Student: What is the target, and where does the binder sit?

Tutor: It is phosphoribosyl-AMP cyclohydrolase from Pseudomonadota. The site is a mostly helical surface with adjoining loops, rich in lysine and asparagine.

Student: The target sequence is: MVDKKNENIVHITQQRWANVVLNIGKAYKKKASLDNLISELLHNIYAFNYCDVLFKPTLAKYHQFRSTKEEFTSYFLGQNKVCEEDNGFAIKNWKSIEFENYKIVQLNDYLLSMGNYYFIDNKDQSLKVEYTFGFIKVGNNELRINLHHSSLPYKG

The starting minibinder, 93 residues long, is: NEEDDEEIKELGLELYEEYSPKYEKVMAVAKKTDNKEIKASGKKVEKAFKKFVKELDLFLKKKGEGDDLLKALFNMDDKVFDFDGPFDIYYMD

Predicted starting complex, target first:
Amino acid sequence: MVDKKNENIVHITQQRWANVVLNIGKAYKKKASLDNLISELLHNIYAFNYCDVLFKPTLAKYHQFRSTKEEFTSYFLGQNKVCEEDNGFAIKNWKSIEFENYKIVQLNDYLLSMGNYYFIDNKDQSLKVEYTFGFIKVGNNELRINLHHSSLPYKG
Amino acid sequence: NEEDDEEIKELGLELYEEYSPKYEKVMAVAKKTDNKEIKASGKKVEKAFKKFVKELDLFLKKKGEGDDLLKALFNMDDKVFDFDGPFDIYYMD
């Protein structure tokens, strides 16, 4: 059972994740520097300063698992030699990211969250994706993602 | 229920303490800048923070609903984080 405070902190952390991803797209469109935003993602949203991060992003076919900061960054930004398949998930200029939370589980100070999120483009077309997040607690009301598995729904 | 209300109250008070200095920095940046987008974002932060403070006060006085406080809290966090995003160069560097 997850307490109400931790449940809401998970939702806030997921909202912050979505905001950083959307802001990367906005900054890219304006040709602004992405350095601070990607650093925010790596260090203040994900747990790269605290522990290993397990990341399996949705749109990775050949290099499915991204365990280094370079491989992680390549997925969101593309435009490098690290993973040639990457077109940059965050620079696709998403309009919004909307969560449909299913369930949160608390195991001591570790939190797990599962559900759907919807990536909505500027033509209001929606990409439905399934997520699992794992969160470590790094302070009072402060979480970092150390597990992120994201996949398209089964097509049957 | 009373346990959920106490946990919501605790979160609200803690985020008020966390976000008050961030709010002050946002307002200082927005006041000094000539950038219209930053000024507009700052007004959204001001509106959201003031709404959060109002709902927190109502909830502490047992005159407000927990869901209303949580909505105001989420919106305040959203606007503060959105201000910091592409305009981070003013107060996080």

How are variants judged?

Tutor: Each is compared with the baseline, the best design so far, from which it is made. Every structure and binding verdict comes from prediction, not measurement. Residues are the binder's unless marked as the target's.

Student: True or false: with D4Y and D78T, the binder no longer binds as well as the baseline.

Tutor: True, it is predicted to bind less well. In the baseline, D4 in helix 1 rests against target K4, and D78 in helix 3 hydrogen-bonds to target N19. The variant has no reliable placement, and neither edit can be singled out.

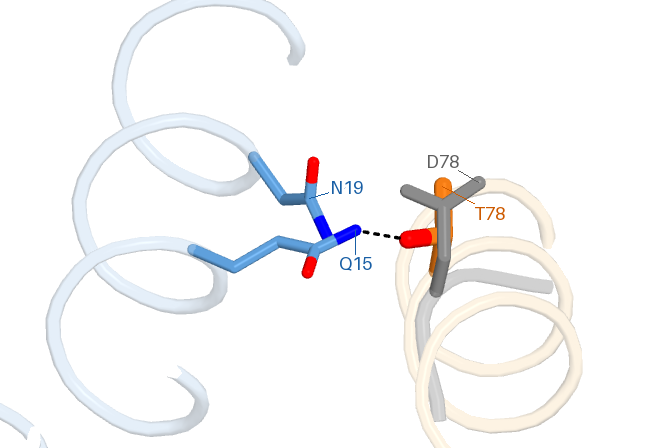
D78T beside target Q15 and N19, with the old side chain gray, the new one orange and target residues blue. Here and below, any dashes link polar atoms that lie close in one sampled model; some don't hold up in repeat predictions, and the text doesn't count them.

Student: Would it bind better or worse after F74Y?

Tutor: Better, by prediction, so Y74 joins the baseline. This helix 3 ring still lies against target N8, H11 and I12, and the backbone hydrogen bond to target Q15 remains. Tyrosine adds a hydrogen bond to target N8, and gaining it without sacrificing ring packing probably explains the improvement.

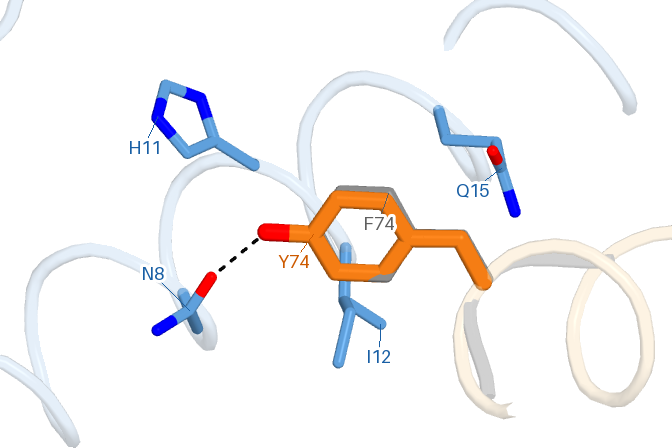
F74Y with target N8, H11, I12 and Q15.

Student: Is the D4E, D88I variant a stronger binder?

Tutor: No, it is expected to bind about as well, so the baseline stays. E4 preserves the negative charge and the contact with target K4. In helix 3, I88 trades a hydrogen bond to target N36 for nonpolar contact with target L37, while P86 leaves target N23.

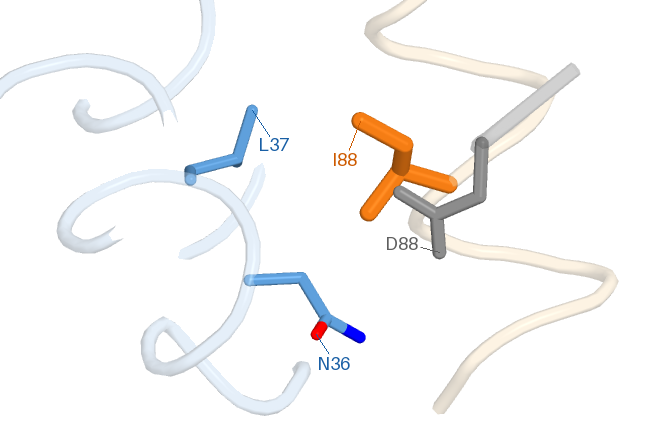
D88I near target N36 and L37.

Student: Do D77L and D78K reduce affinity?

Tutor: Yes, predicted affinity falls. In helix 3, D77's salt bridge to target R16 gives way to leucine packing against target I12. K78 only grazes target N19, which D78 hydrogen-bonded. Removing two acids and adding a positive charge near an arginine plausibly hurts.

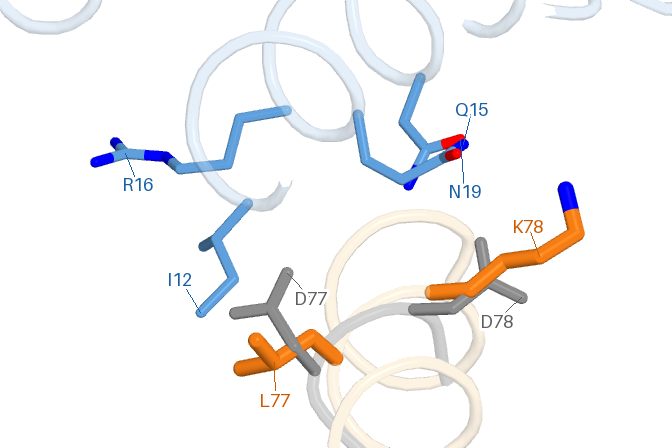
D77L and D78K with target I12, Q15, R16 and N19.

Student: True or false: L11V, E18A and D77N leave it binding less well.

Tutor: True, far less well in the prediction, with no dependable pose. In the baseline, helix 1's L11 nestles against target K5, N8 and I9, while E18 has no steady partner. Valine's shorter reach and asparagine's inability to form a salt bridge with target R16 could both contribute.

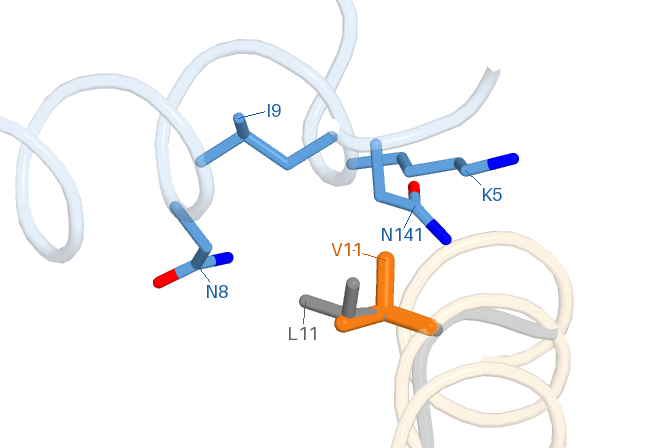
L11V, laid onto the earlier design's pose, with target K5, N8, I9 and N141.

Student: Would binding be better or worse after E14W, Y74K and Y91F?

Tutor: Worse, the modelling suggests. In helix 1, W14 lies against target N140, N141 and E142, giving up hydrogen bonds to those asparagines and a salt bridge to target K5. K74 still hydrogen-bonds to target N8, but both it and L73 lose target I12. Y91 only brushed target N36, so its edit may matter less.

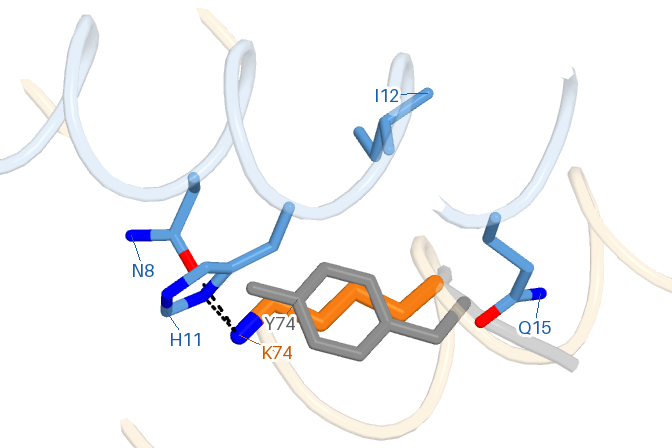
Y74K with target N8, H11, I12 and Q15.

Student: Is the D4E, Y74F, D77M variant stronger?

Tutor: No, it is predicted to be far weaker and cannot be placed with confidence. Phenylalanine lacks Y74's hydroxyl, and methionine offers target R16 no counter-charge. Those are likelier causes than the conservative D4E.

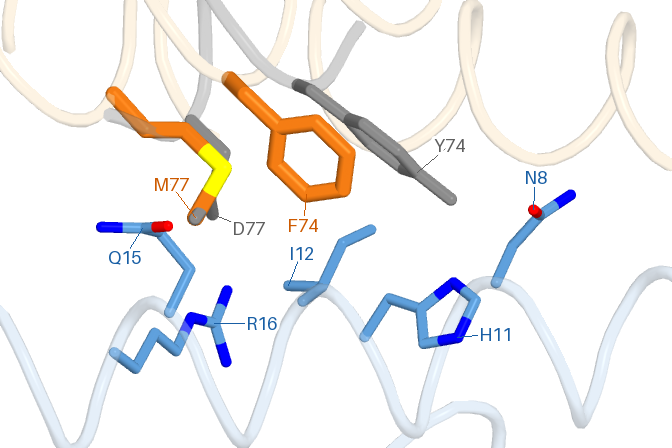
Y74F and D77M with target N8, H11, I12, Q15 and R16.

Student: Do E7Q and F81S lower affinity?

Tutor: No, they raise predicted affinity, and both carry forward. Q7 in helix 1 removes a negative charge beside target D3 and hydrogen-bonds to the target backbone at K5 as well as K4. In helix 3, F81's packing against target R16 and V20 goes, while the small S81 touches target N19 and makes a backbone hydrogen bond to target N23. Either edit could be responsible.

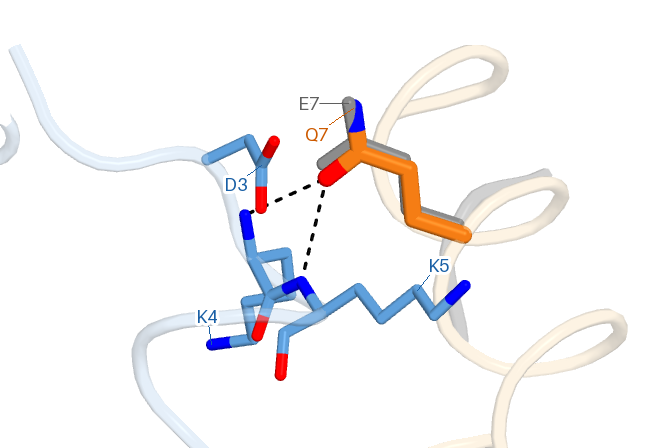
E7Q beside target D3, K4 and K5.

Student: True or false: with D82N, D88I and D93N, binding falls below the baseline's.

Tutor: False; modelled binding improves, making this the baseline. N82 gives up a salt bridge to target K26, but I88 meets target L37, the terminal N93 settles against target A32 and S33, and I89 gains target K26, A27 and A32. Shedding three acids may let this end lie closer.

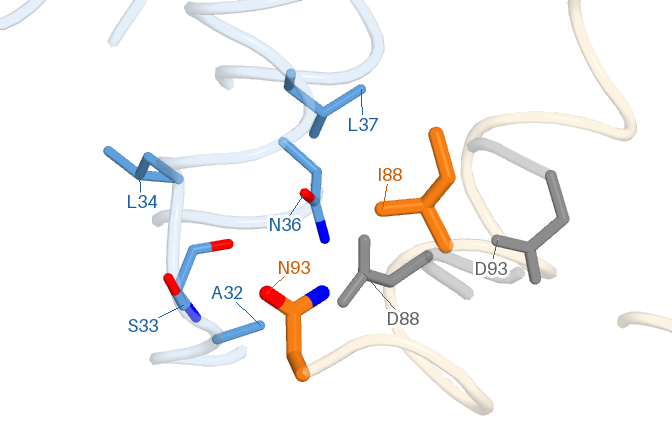
D88I and D93N with target A32, S33, L34, N36 and L37.

Student: Better or worse after L15V and L70K?

Tutor: Much worse, by prediction. L70 in helix 3 sat against target N8, whereas lysine brings a positive charge close to target K4, probably repelling it. V15 in helix 1 loses a faint touch on target I12, and the baseline's salt bridge from E18 to target R16 disappears.

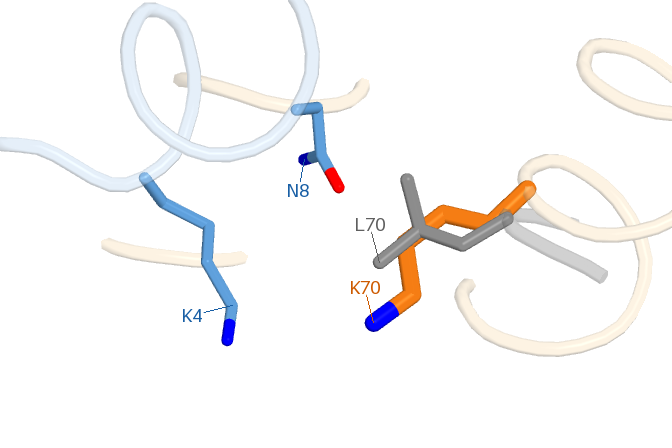
L70K near target K4 and N8.

Student: Do Q7E, I38M and D77I make a stronger binder?

Tutor: No, a weaker one is predicted. E7 puts an acid back beside target D3 and drops the hydrogen bond to target K5's backbone. I77 keeps contact with target I12 but loses the salt bridge to target R16. Position 38, in helix 2, has no steady contact either way.

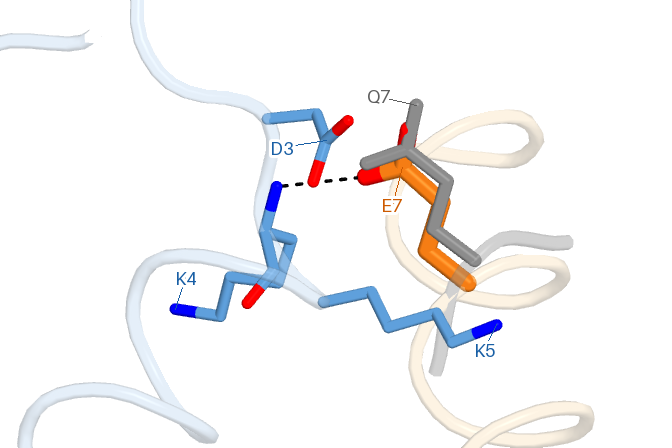
Q7E beside target D3, K4 and K5.

Student: Do I88A and M92F reduce affinity?

Tutor: No, computed affinity is about level, and the baseline stands. A88 lets go of target L37, and F92 in the tail loses a slight touch on target N36. I89 also sheds packing, while N82 gains a hydrogen bond to target N23. The large side chain at 88 seems dispensable.

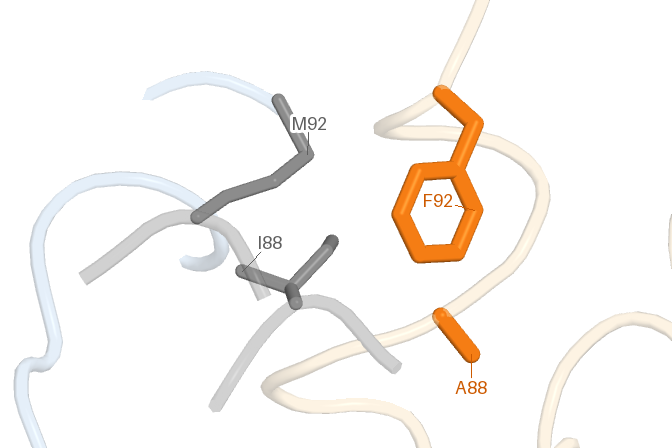
I88A and M92F, with the old binder laid onto the new pose and no target residue near enough to draw.

Student: True or false: D77W and N93A weaken binding.

Tutor: True, and the predicted loss is large. No trustworthy pose emerges. Tryptophan puts uncharged bulk where D77 paired with target R16, a likely problem, though trimming N93, which touched target A32 and S33, may contribute.

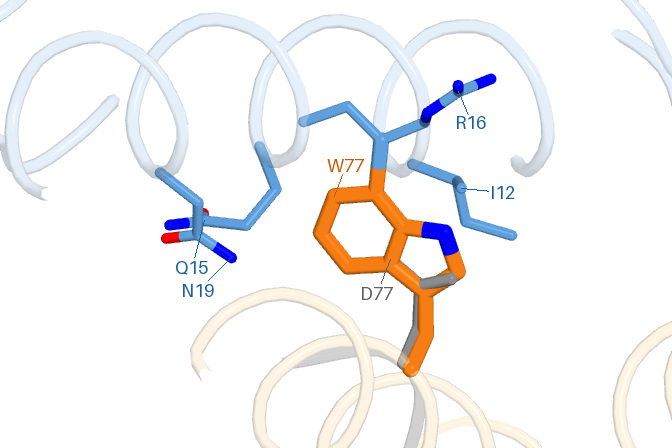
D77W with target I12, Q15, R16 and N19.

Student: Would it bind better or worse with L11I, Y19E and Y74W?

Tutor: Far worse, the prediction says, and its placement is uncertain. Isoleucine changes the shape that fitted target K5, N8 and I9. Helix 1 loses the tyrosine that hydrogen-bonded to target R16, and tryptophan may be too large for Y74's spot. These effects cannot be separated.

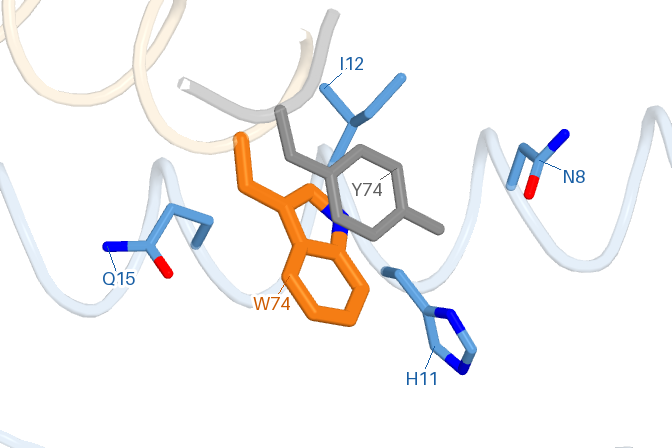
Y74W with target N8, H11, I12 and Q15.

Student: Is the E14T, Y19Q variant a stronger binder?

Tutor: No, predicted binding is similar, so neither edit is kept. T14 loses the salt bridge to target K5 and hydrogen bonds to target N140 and N141, while Q19 scarcely reaches target R16. The contacts don't explain why this costs so little.

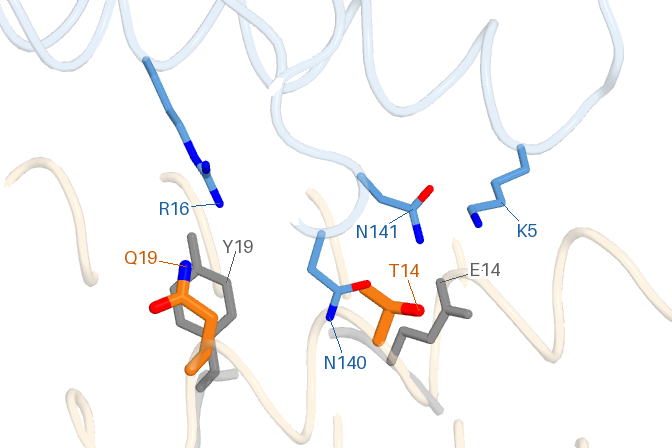
E14T and Y19Q with target K5, R16, N140 and N141.

Student: Does D4W reduce affinity?

Tutor: Yes, predicted affinity drops sharply. Tryptophan still touches target K4, but Q7 loses its packing against target K5. Lost attraction to these lysines or added bulk may be responsible. Either fits glutamate being tolerated here in one variant and tyrosine appearing in a poorer one.

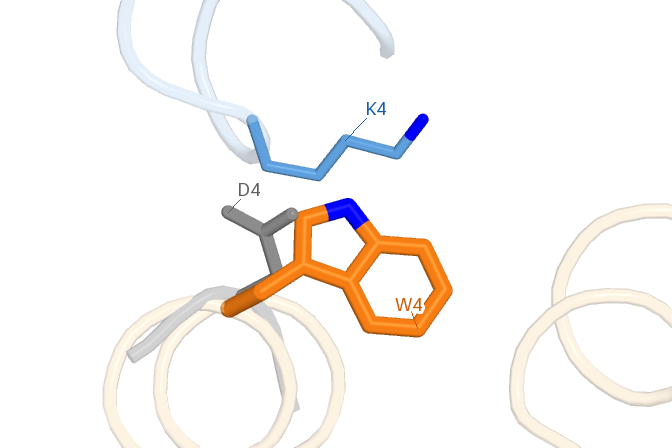
D4W beside target K4.

Student: True or false: with E14P and D78E, it no longer binds as well.

Tutor: True, it is expected to bind far less well. P14 loses E14's polar bonds, but T14 did too at little cost, so proline may be distorting helix 1, where D4 and E10 also lose packing. The longer E78 still touches target Q15 but misses the hydrogen bond to target N19, another possible cost.

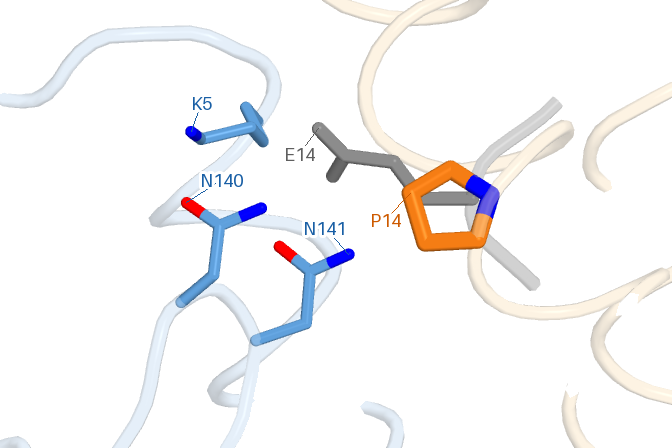
E14P near target K5, N140 and N141.

Student: Would binding be better or worse after Q7D and P86L?

Tutor: Far better, by prediction, and both enter the baseline. D7 keeps the hydrogen bond to target K4's backbone, loses the one to target K5, and puts an acid near target D3. L86, like the proline, only skims target K26, but Y90 gains packing and a hydrogen bond with target K30. Replacing proline may let helix 3 settle differently, though the edited residues' own contacts don't explain the gain.

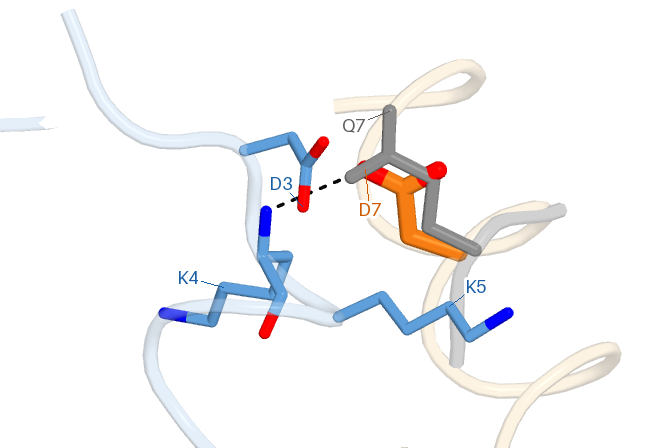
Q7D beside target D3, K4 and K5.

Student: Which design is best overall?

Tutor: That one, predicted to bind far better than the start. Relative to the start it carries E7D, F74Y, F81S, D82N, P86L, D88I and D93N.

Its sequence is: NEEDDEDIKELGLELYEEYSPKYEKVMAVAKKTDNKEIKASGKKVEKAFKKFVKELDLFLKKKGEGDDLLKALYNMDDKVSNFDGLFIIYYMN

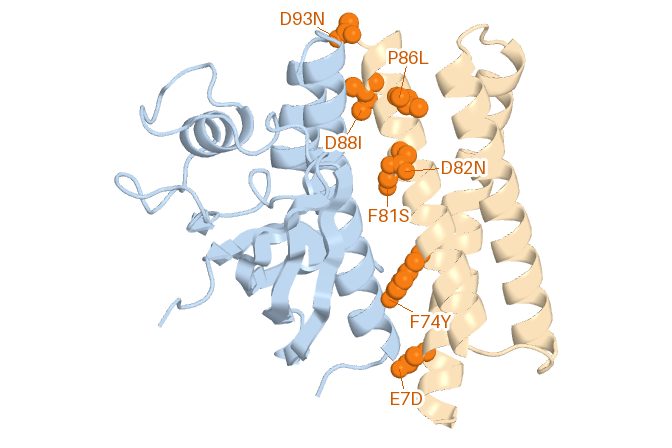
The final complex, with the target pale blue, the binder pale orange and side chains differing from the start as orange spheres.

Student: So what does this target want from a binder?

Tutor: The predictions favor nonpolar packing around target N8, I9 and I12, supplied by L11, L70 and L73, with acids facing the nearby positive charges. Tyrosine at 74, combining a ring with a hydrogen bond, is the one gain traced to a single edit. They also favor an acid at 4 beside target K4, aspartate at 77 for target R16 and aspartate at 78 for target N19. Every variant replacing D77 or D78 fares worse, though always with other edits present.

The preferred combinations include aspartate at 7, serine at 81, leucine at 86 and a less acidic end, where I89 and Y90 meet target K26, A27 and K30. Positions 14, 19 and 88 appear to allow some latitude. The predictions argue against bulky aromatics at 4 and, less directly, against lysine at 70, 74 or 78, tryptophan at 74, valine or isoleucine at 11, and proline within helix 1.